Sequence variants of a nanobody against a DUF7768 domain-containing protein

The target is a bacterial DUF7768 domain-containing protein.

Target sequence: MRKKVFICSPFRGDMEGNVRKAAAYSRMAVEEGHLPIAPHLLFPQFLNEGIEEERRLGIAMGMELLKGCDEVWVFGEATEGMAAEIAYATEQGKEIIFK

Starting nanobody, numbered sequentially along the chain: QVQLVETGGGLVQPGGSLRLSCTASGFTFSDFAMRWVRQAPGKGLEWLSGITGRRGIPTYADSVKGRFTISRDNAKNTLYLQMNSLQPDDTAVYFCAAEDLGAFDDGNPDDVKEYWGQGTQVTVSS

This is the structural model for those sequences.
Amino acid sequence: MRKKVFICSPFRGDMEGNVRKAAAYSRMAVEEGHLPIAPHLLFPQFLNEGIEEERRLGIAMGMELLKGCDEVWVFGEATEGMAAEIAYATEQGKEIIFK
Amino acid sequence: QVQLVETGGGLVQPGGSLRLSCTASGFTFSDFAMRWVRQAPGKGLEWLSGITGRRGIPTYADSVKGRFTISRDNAKNTLYLQMNSLQPDDTAVYFCAAEDLGAFDDGNPDDVKEYWGQGTQVTVSS
Repeated sequence: MRKKVFICSPFRGDMEGNVRKAAAYSRMAVEEGHLPIAPHLLFPQFLNEGIEEERRLGIAMGMELLKGCDEVWVFGEATEGMAAEIAYATEQGKEIIFK
Repeated sequence: QVQLVETGGGLVQPGGSLRLSCTASGFTFSDFAMRWVRQAPGKGLEWLSGITGRRGIPTYADSVKGRFTISRDNAKNTLYLQMNSLQPDDTAVYFCAAEDLGAFDDGNPDDVKEYWGQGTQVTVSS
């Protein structure tokens, strides 16, 4: 079974640039033999962050995926969303690696 | 019932320091991640810093890293923000907020909720 790695990186702001970076970060995990989990690459395909119910659902589903991961890899400068993911990961006892 | 109360704001000269406090009641403080957010005049909310629950691991926005220090005293149900090297553009209303980390355990989006204080004014002016 591959180690599951949660990709924690900026999304809001420069969304197009942040998506390209998140894809590159996910590729790094693949090249190390891991299974990258990147909700911010997946959820925007079918959830609208501008709709409050969908924003909360995205947060809930993202944390559910994080809980199932073996590690969290943190890239870039911290944002509020990343801080929440780091906080939950810490309380769940996940290994957190700052890249 | 749930209450967050910020104190310690005020007027300070450029280069000065202030320590903000946020006293919490109505929930198990150590189960919550805490954060500081500010709103400068005419601007939106700016996240400054967060701190995890029981382990107290801090994170910082780049804009305040090195100048501000978040800490918590779980025995006193109090969150702190030590602010050093204050400049006029730090003038804002400062809010503490709390997020229930246990609410994420059940995956229910309706349990994703946060609590906010009323804010304390910090003014940096010569």

All structures and outcomes here come from a structure prediction model and its scoring of the interface, and none has been confirmed by experiment.

The first design makes the mutation V112Y in CDR3 and is predicted to be neutral. Val112 only grazes the target's Arg56, Ile59 and Ala60, and tyrosine finds no stable contact. Elsewhere, the binder's Thr52 and Ile57 gain packing against target Glu91 and Thr90, respectively, while its Arg35 loses packing against Glu80, and its Trp47 against Thr79 and Glu80. These changes may offset each other. The starting sequence remains the reference, the best design so far and the basis for the next.

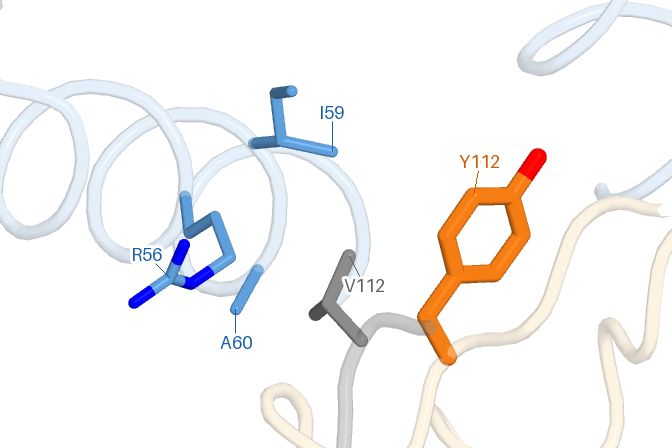
V112Y beside target Arg56, Ile59 and Ala60, with the old side chain in gray, the new one in orange and target residues in blue. The close-ups each come from a single predicted structure, whose polar contacts are dashed; only those that persist from model to model count as bonds in the text.

T52S, in CDR2, is superior by the score. Threonine rests against Ala87 and Thr90 on a target helix, whereas serine in this model keeps only Ala87. The binder's Ile57 now meets target Thr90, and its Thr59 meets target Ala83. Removing a methyl group while keeping the hydroxyl may let these neighbors settle closer to the helix. This design becomes the reference.

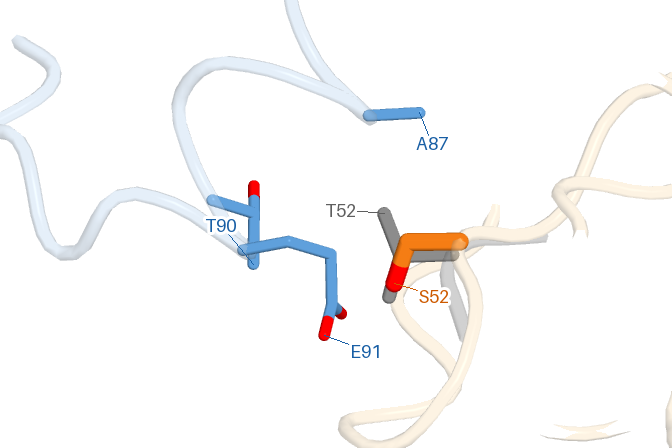
T52S with target Ala87, Thr90 and Glu91.

L101F, in CDR3, is predicted to be strongly deleterious. Leu101 nestles against the target's Ala87, Tyr88 and Glu91, but with phenylalanine the nanobody cannot be placed reliably. Both side chains are hydrophobic, so a plausible inference is that the larger, flat ring does not fit the space that leucine fills.

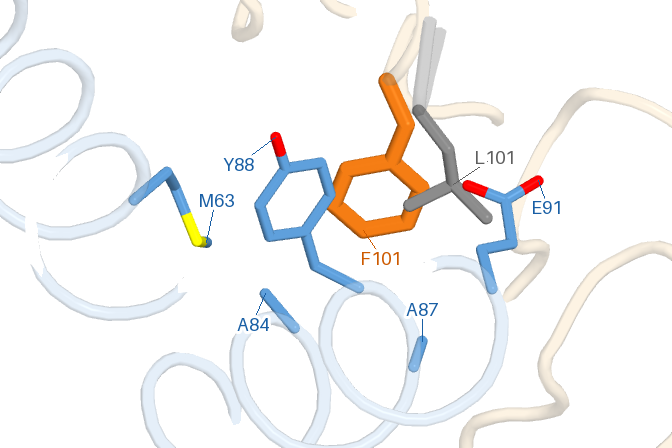
L101F among target Met63, Ala84, Ala87, Tyr88 and Glu91.

G107Y, also in CDR3, is expected to reduce affinity. Glycine lies at the fringe of target Ala60 and Glu64, while tyrosine packs against Leu57 and Ala60. The added contact does not explain the decline. Glycine can adopt backbone angles that other residues resist, and the loop may need that freedom more than it needs extra packing.

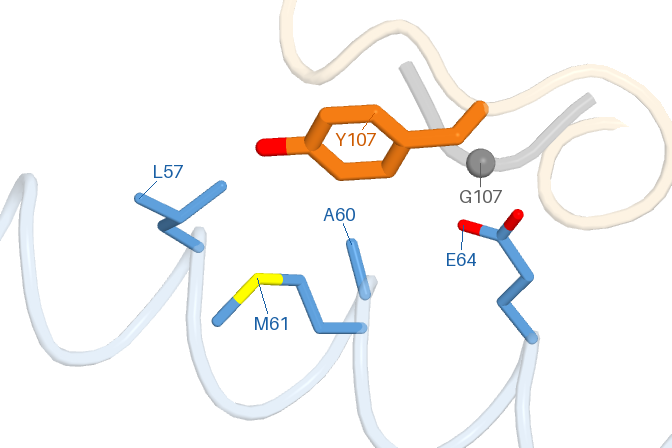
G107Y near target Leu57, Ala60, Met61 and Glu64.

The CDR2 mutation R55E is far inferior by the score. In the reference, the binder's Arg55 leans on target Thr90 and makes a backbone hydrogen bond to Glu91. The variant yields no dependable binding arrangement. Reversing the charge puts an acidic side chain near target Glu91, so repulsion is a reasonable suspect.

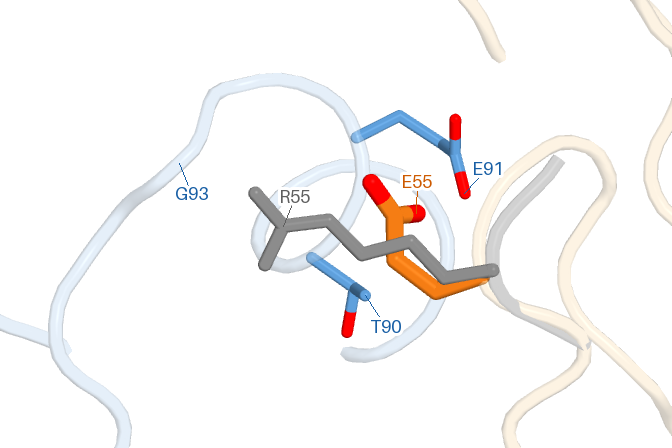
R55E laid onto the reference pose, with target Thr90, Glu91 and Gly93.

At the adjacent CDR2 position, R54Y is expected to reduce affinity sharply. The binder's Arg54 makes a backbone hydrogen bond to target Glu91, and in the starting model it also forms a salt bridge there. With tyrosine, the placement of the nanobody is uncertain. The neutral ring may forfeit attraction to Glu91 or disturb the loop shape that supports the hydrogen bond.

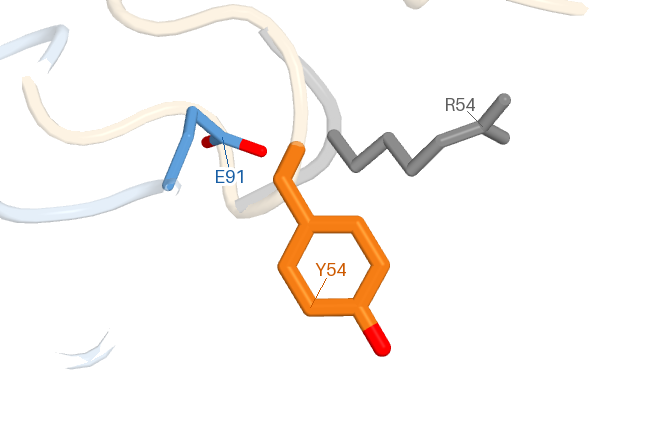
R54Y superimposed on the reference pose beside target Glu91.

The next design carries T59W in CDR2 and is predicted to be highly deleterious. The compact Thr59 sits against the target's helical Ala83 and Ile86. No credible complex emerges with tryptophan, which suggests that there is too little room for its large ring system.

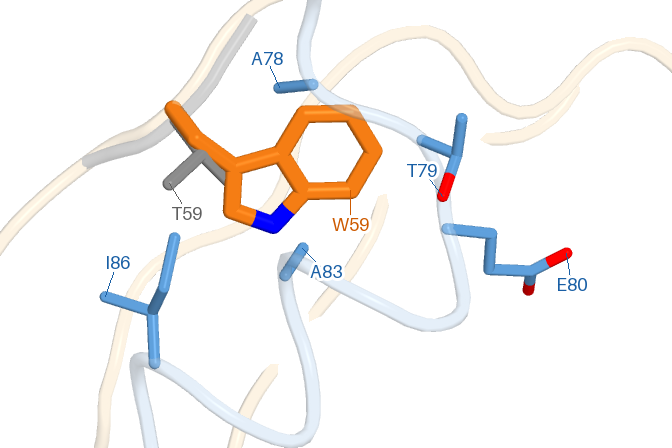
T59W laid onto the reference pose, with target Ala78, Thr79, Glu80, Ala83 and Ile86.

E114D, in CDR3, is expected to enhance affinity. Glu114 only brushes the target's Arg55, and aspartate, which keeps the charge on a shorter side chain, has no persistent target contact. The contacts do not account for the gain, although an effect on loop conformation is possible. The reference now carries T52S and E114D.

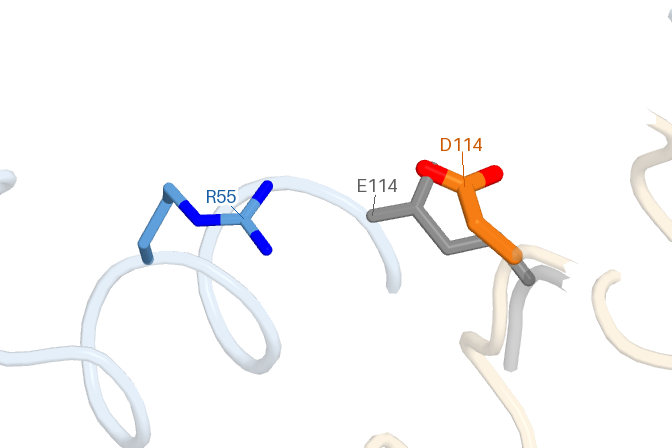
E114D with the target's Arg55.

On this background, V112Y is again predicted to be neutral. Val112 now packs against target Arg56 and Ile59, and tyrosine exchanges these for Ala60, while the binder's Phe104 loses its contact with target Ile59. The packing seems to be rearranged without net benefit, and the reference keeps valine.

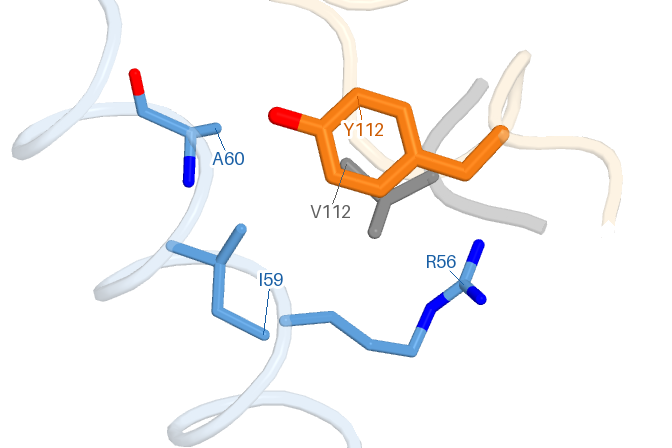
V112Y in the T52S and E114D background, with target Arg56, Ile59 and Ala60.

D106T, in CDR3, is about level with the reference by the score. Neither aspartate nor threonine holds a contact with the target, which may be why removing this charge matters so little. The mutation is not carried forward.

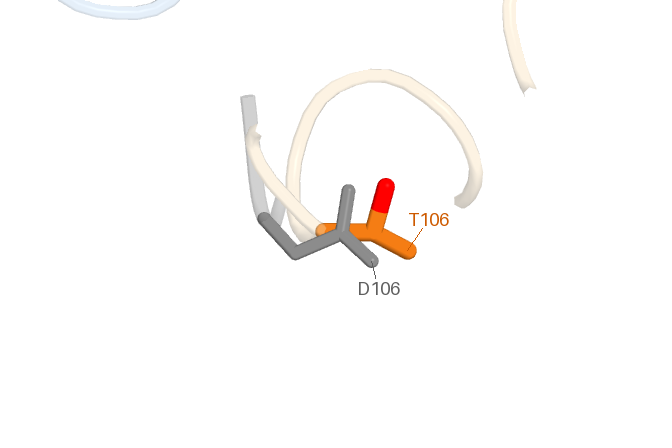
D106T, with no target residue close enough to be drawn.

V112F, in CDR3, is predicted to be beneficial. Where valine meets target Arg56 and Ile59, phenylalanine covers Ile59 and Ala60, a nonpolar patch of helix well suited to a hydrophobic ring. The gain comes even though the binder's Phe104 loses target Ile59 and its Pro109 loses target Leu57. Tyrosine is neutral here, so size alone is an unlikely explanation, and its hydroxyl may keep the ring from sitting equally well. V112F joins T52S and E114D in the reference.

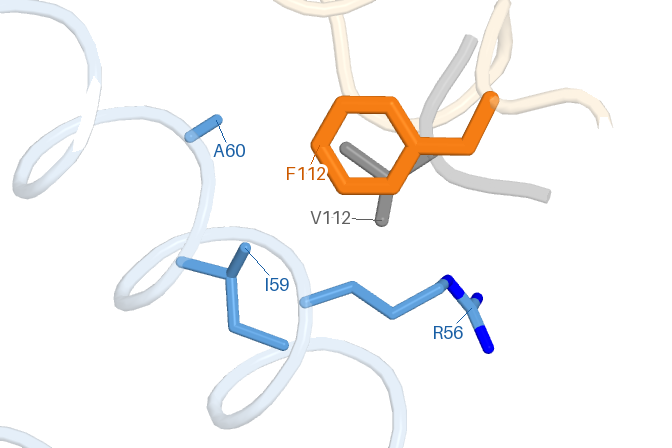
V112F beside target Arg56, Ile59 and Ala60.

The CDR3 mutation L101I is far inferior by the score. Isoleucine touches the same target residues as leucine, Ala87, Tyr88 and Glu91, but the nanobody shifts on the target. The two side chains are isomers, and isoleucine branches closer to the backbone. Together with L101F, this suggests that the site is sensitive to exact shape.

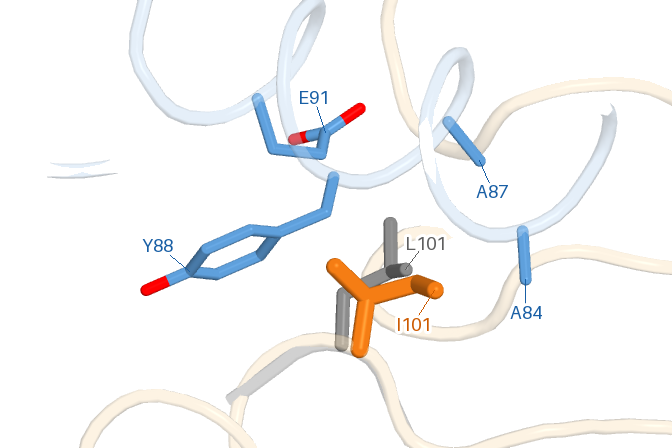
L101I with target Ala84, Ala87, Tyr88 and Glu91.

A33I, in CDR1, is expected to reduce affinity greatly. Ala33 hardly reaches target Ala87, whereas isoleucine presses against it, and the binder's Arg55 gains backbone-mediated hydrogen bonds with target Thr90 and Glu91. These additions do not explain the loss. One possibility is that the branched side chain crowds the area around target Ala87, where the binder's Ser52 and Leu101 already sit.

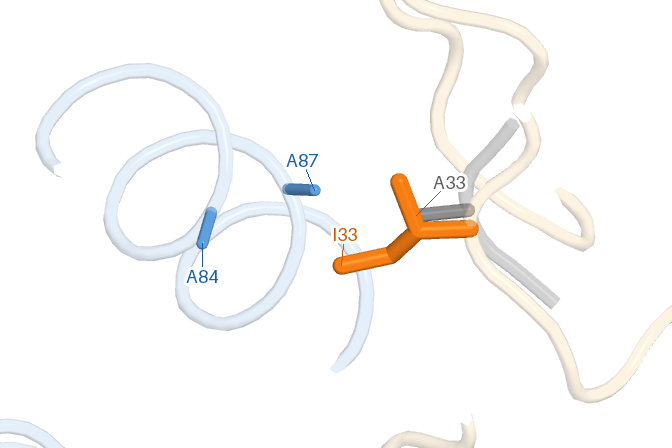
A33I next to target Ala84 and Ala87.

L101G, in CDR3, is predicted to be severely deleterious. Glycine removes the side chain that lies against target Ala87, Tyr88 and Glu91, and the model no longer settles on a convincing complex. Lost hydrophobic packing is the likely cause. A larger residue, an isomer and a smaller residue thus all fall far below leucine.

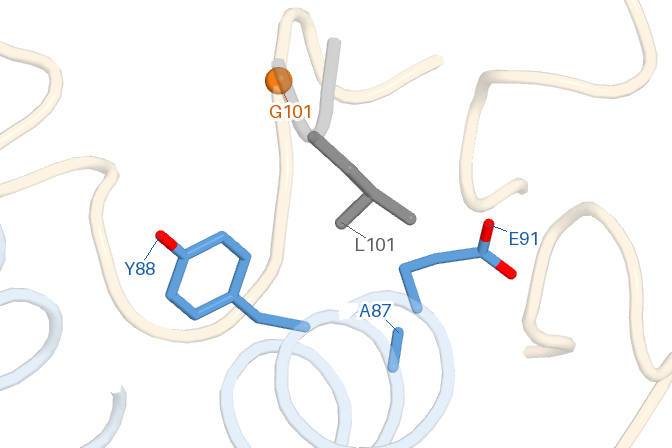
L101G laid onto the reference pose, with target Ala87, Tyr88 and Glu91.

With D105E in CDR3, the design is inferior by the score. Asp105 hydrogen-bonds to target Tyr88 and Gln92. Glutamate preserves those bonds, packs against target Lys67 and Tyr88, and forms a salt bridge with Lys67, while the binder's Pro109 gains a backbone hydrogen bond to target Arg56. The contacts leave the decline unexplained, though the longer, more flexible side chain may cost more to hold in place.

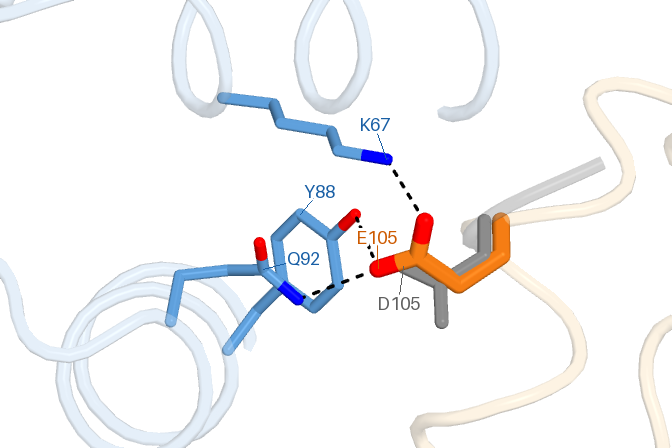
D105E among target Lys67, Tyr88 and Gln92.

G107D, in CDR3, is expected to reduce affinity substantially. Glycine skims target Ala60, aspartate makes no lasting contact, and the binder's Pro109 loses its packing against Ala60. Since both tyrosine and aspartate are unfavorable here, the loop may depend on glycine's small size or backbone freedom.

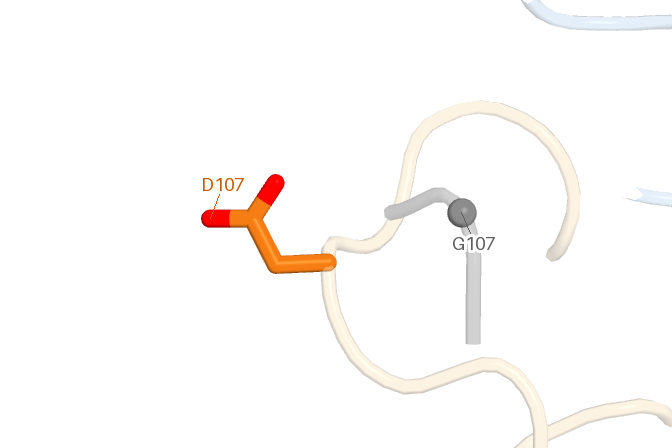
G107D with the old binder laid onto the new pose and no target residue close enough to be drawn.

The best design overall combines T52S, E114D and V112F. It is far superior to the start by the score, and its interface is predicted with moderate confidence.

Final nanobody: QVQLVETGGGLVQPGGSLRLSCTASGFTFSDFAMRWVRQAPGKGLEWLSGISGRRGIPTYADSVKGRFTISRDNAKNTLYLQMNSLQPDDTAVYFCAAEDLGAFDDGNPDDFKDYWGQGTQVTVSS

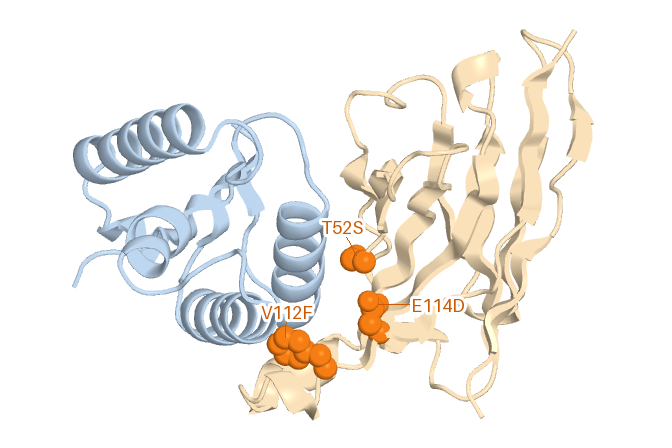
The whole final complex, with the target in pale blue, the binder in pale orange and the side chains changed by T52S, E114D and V112F as orange spheres.

The predictions favor a binder that fits closely along the target helix bearing Ala83, Ile86, Ala87, Tyr88, Thr90 and Glu91. Binder position 101 calls for leucine over every alternative tested, with small residues nearby: alanine at 33, serine at 52 and threonine at 59. The binder's Gly53 and Arg54 make backbone hydrogen bonds to target Glu91, and arginines at 54 and 55 suit that acidic neighborhood. The binder's Asp105 reaches target Tyr88 and Gln92 and is preferred to glutamate.

At target Ile59 and Ala60, the predictions favor phenylalanine at binder position 112 over valine or tyrosine. They also favor glycine at 107 and aspartate at 114, perhaps for loop shape. The binder's Arg35 forms a salt bridge with target Glu80, its Trp47 covers target Ala78 to Glu80 and Ala83, its Phe104 meets target Met63 and Tyr88, and its Pro109 meets target Arg56 and Ala60, although no mutation tests these positions.

The changes to avoid, according to the predictions, are added bulk at binder positions 33 and 59, a different shape at 101, tyrosine at 54, a negative charge at 55 and a side chain at 107. Extra contacts alone are a poor guide on this surface, where several designs gain them and still rank lower.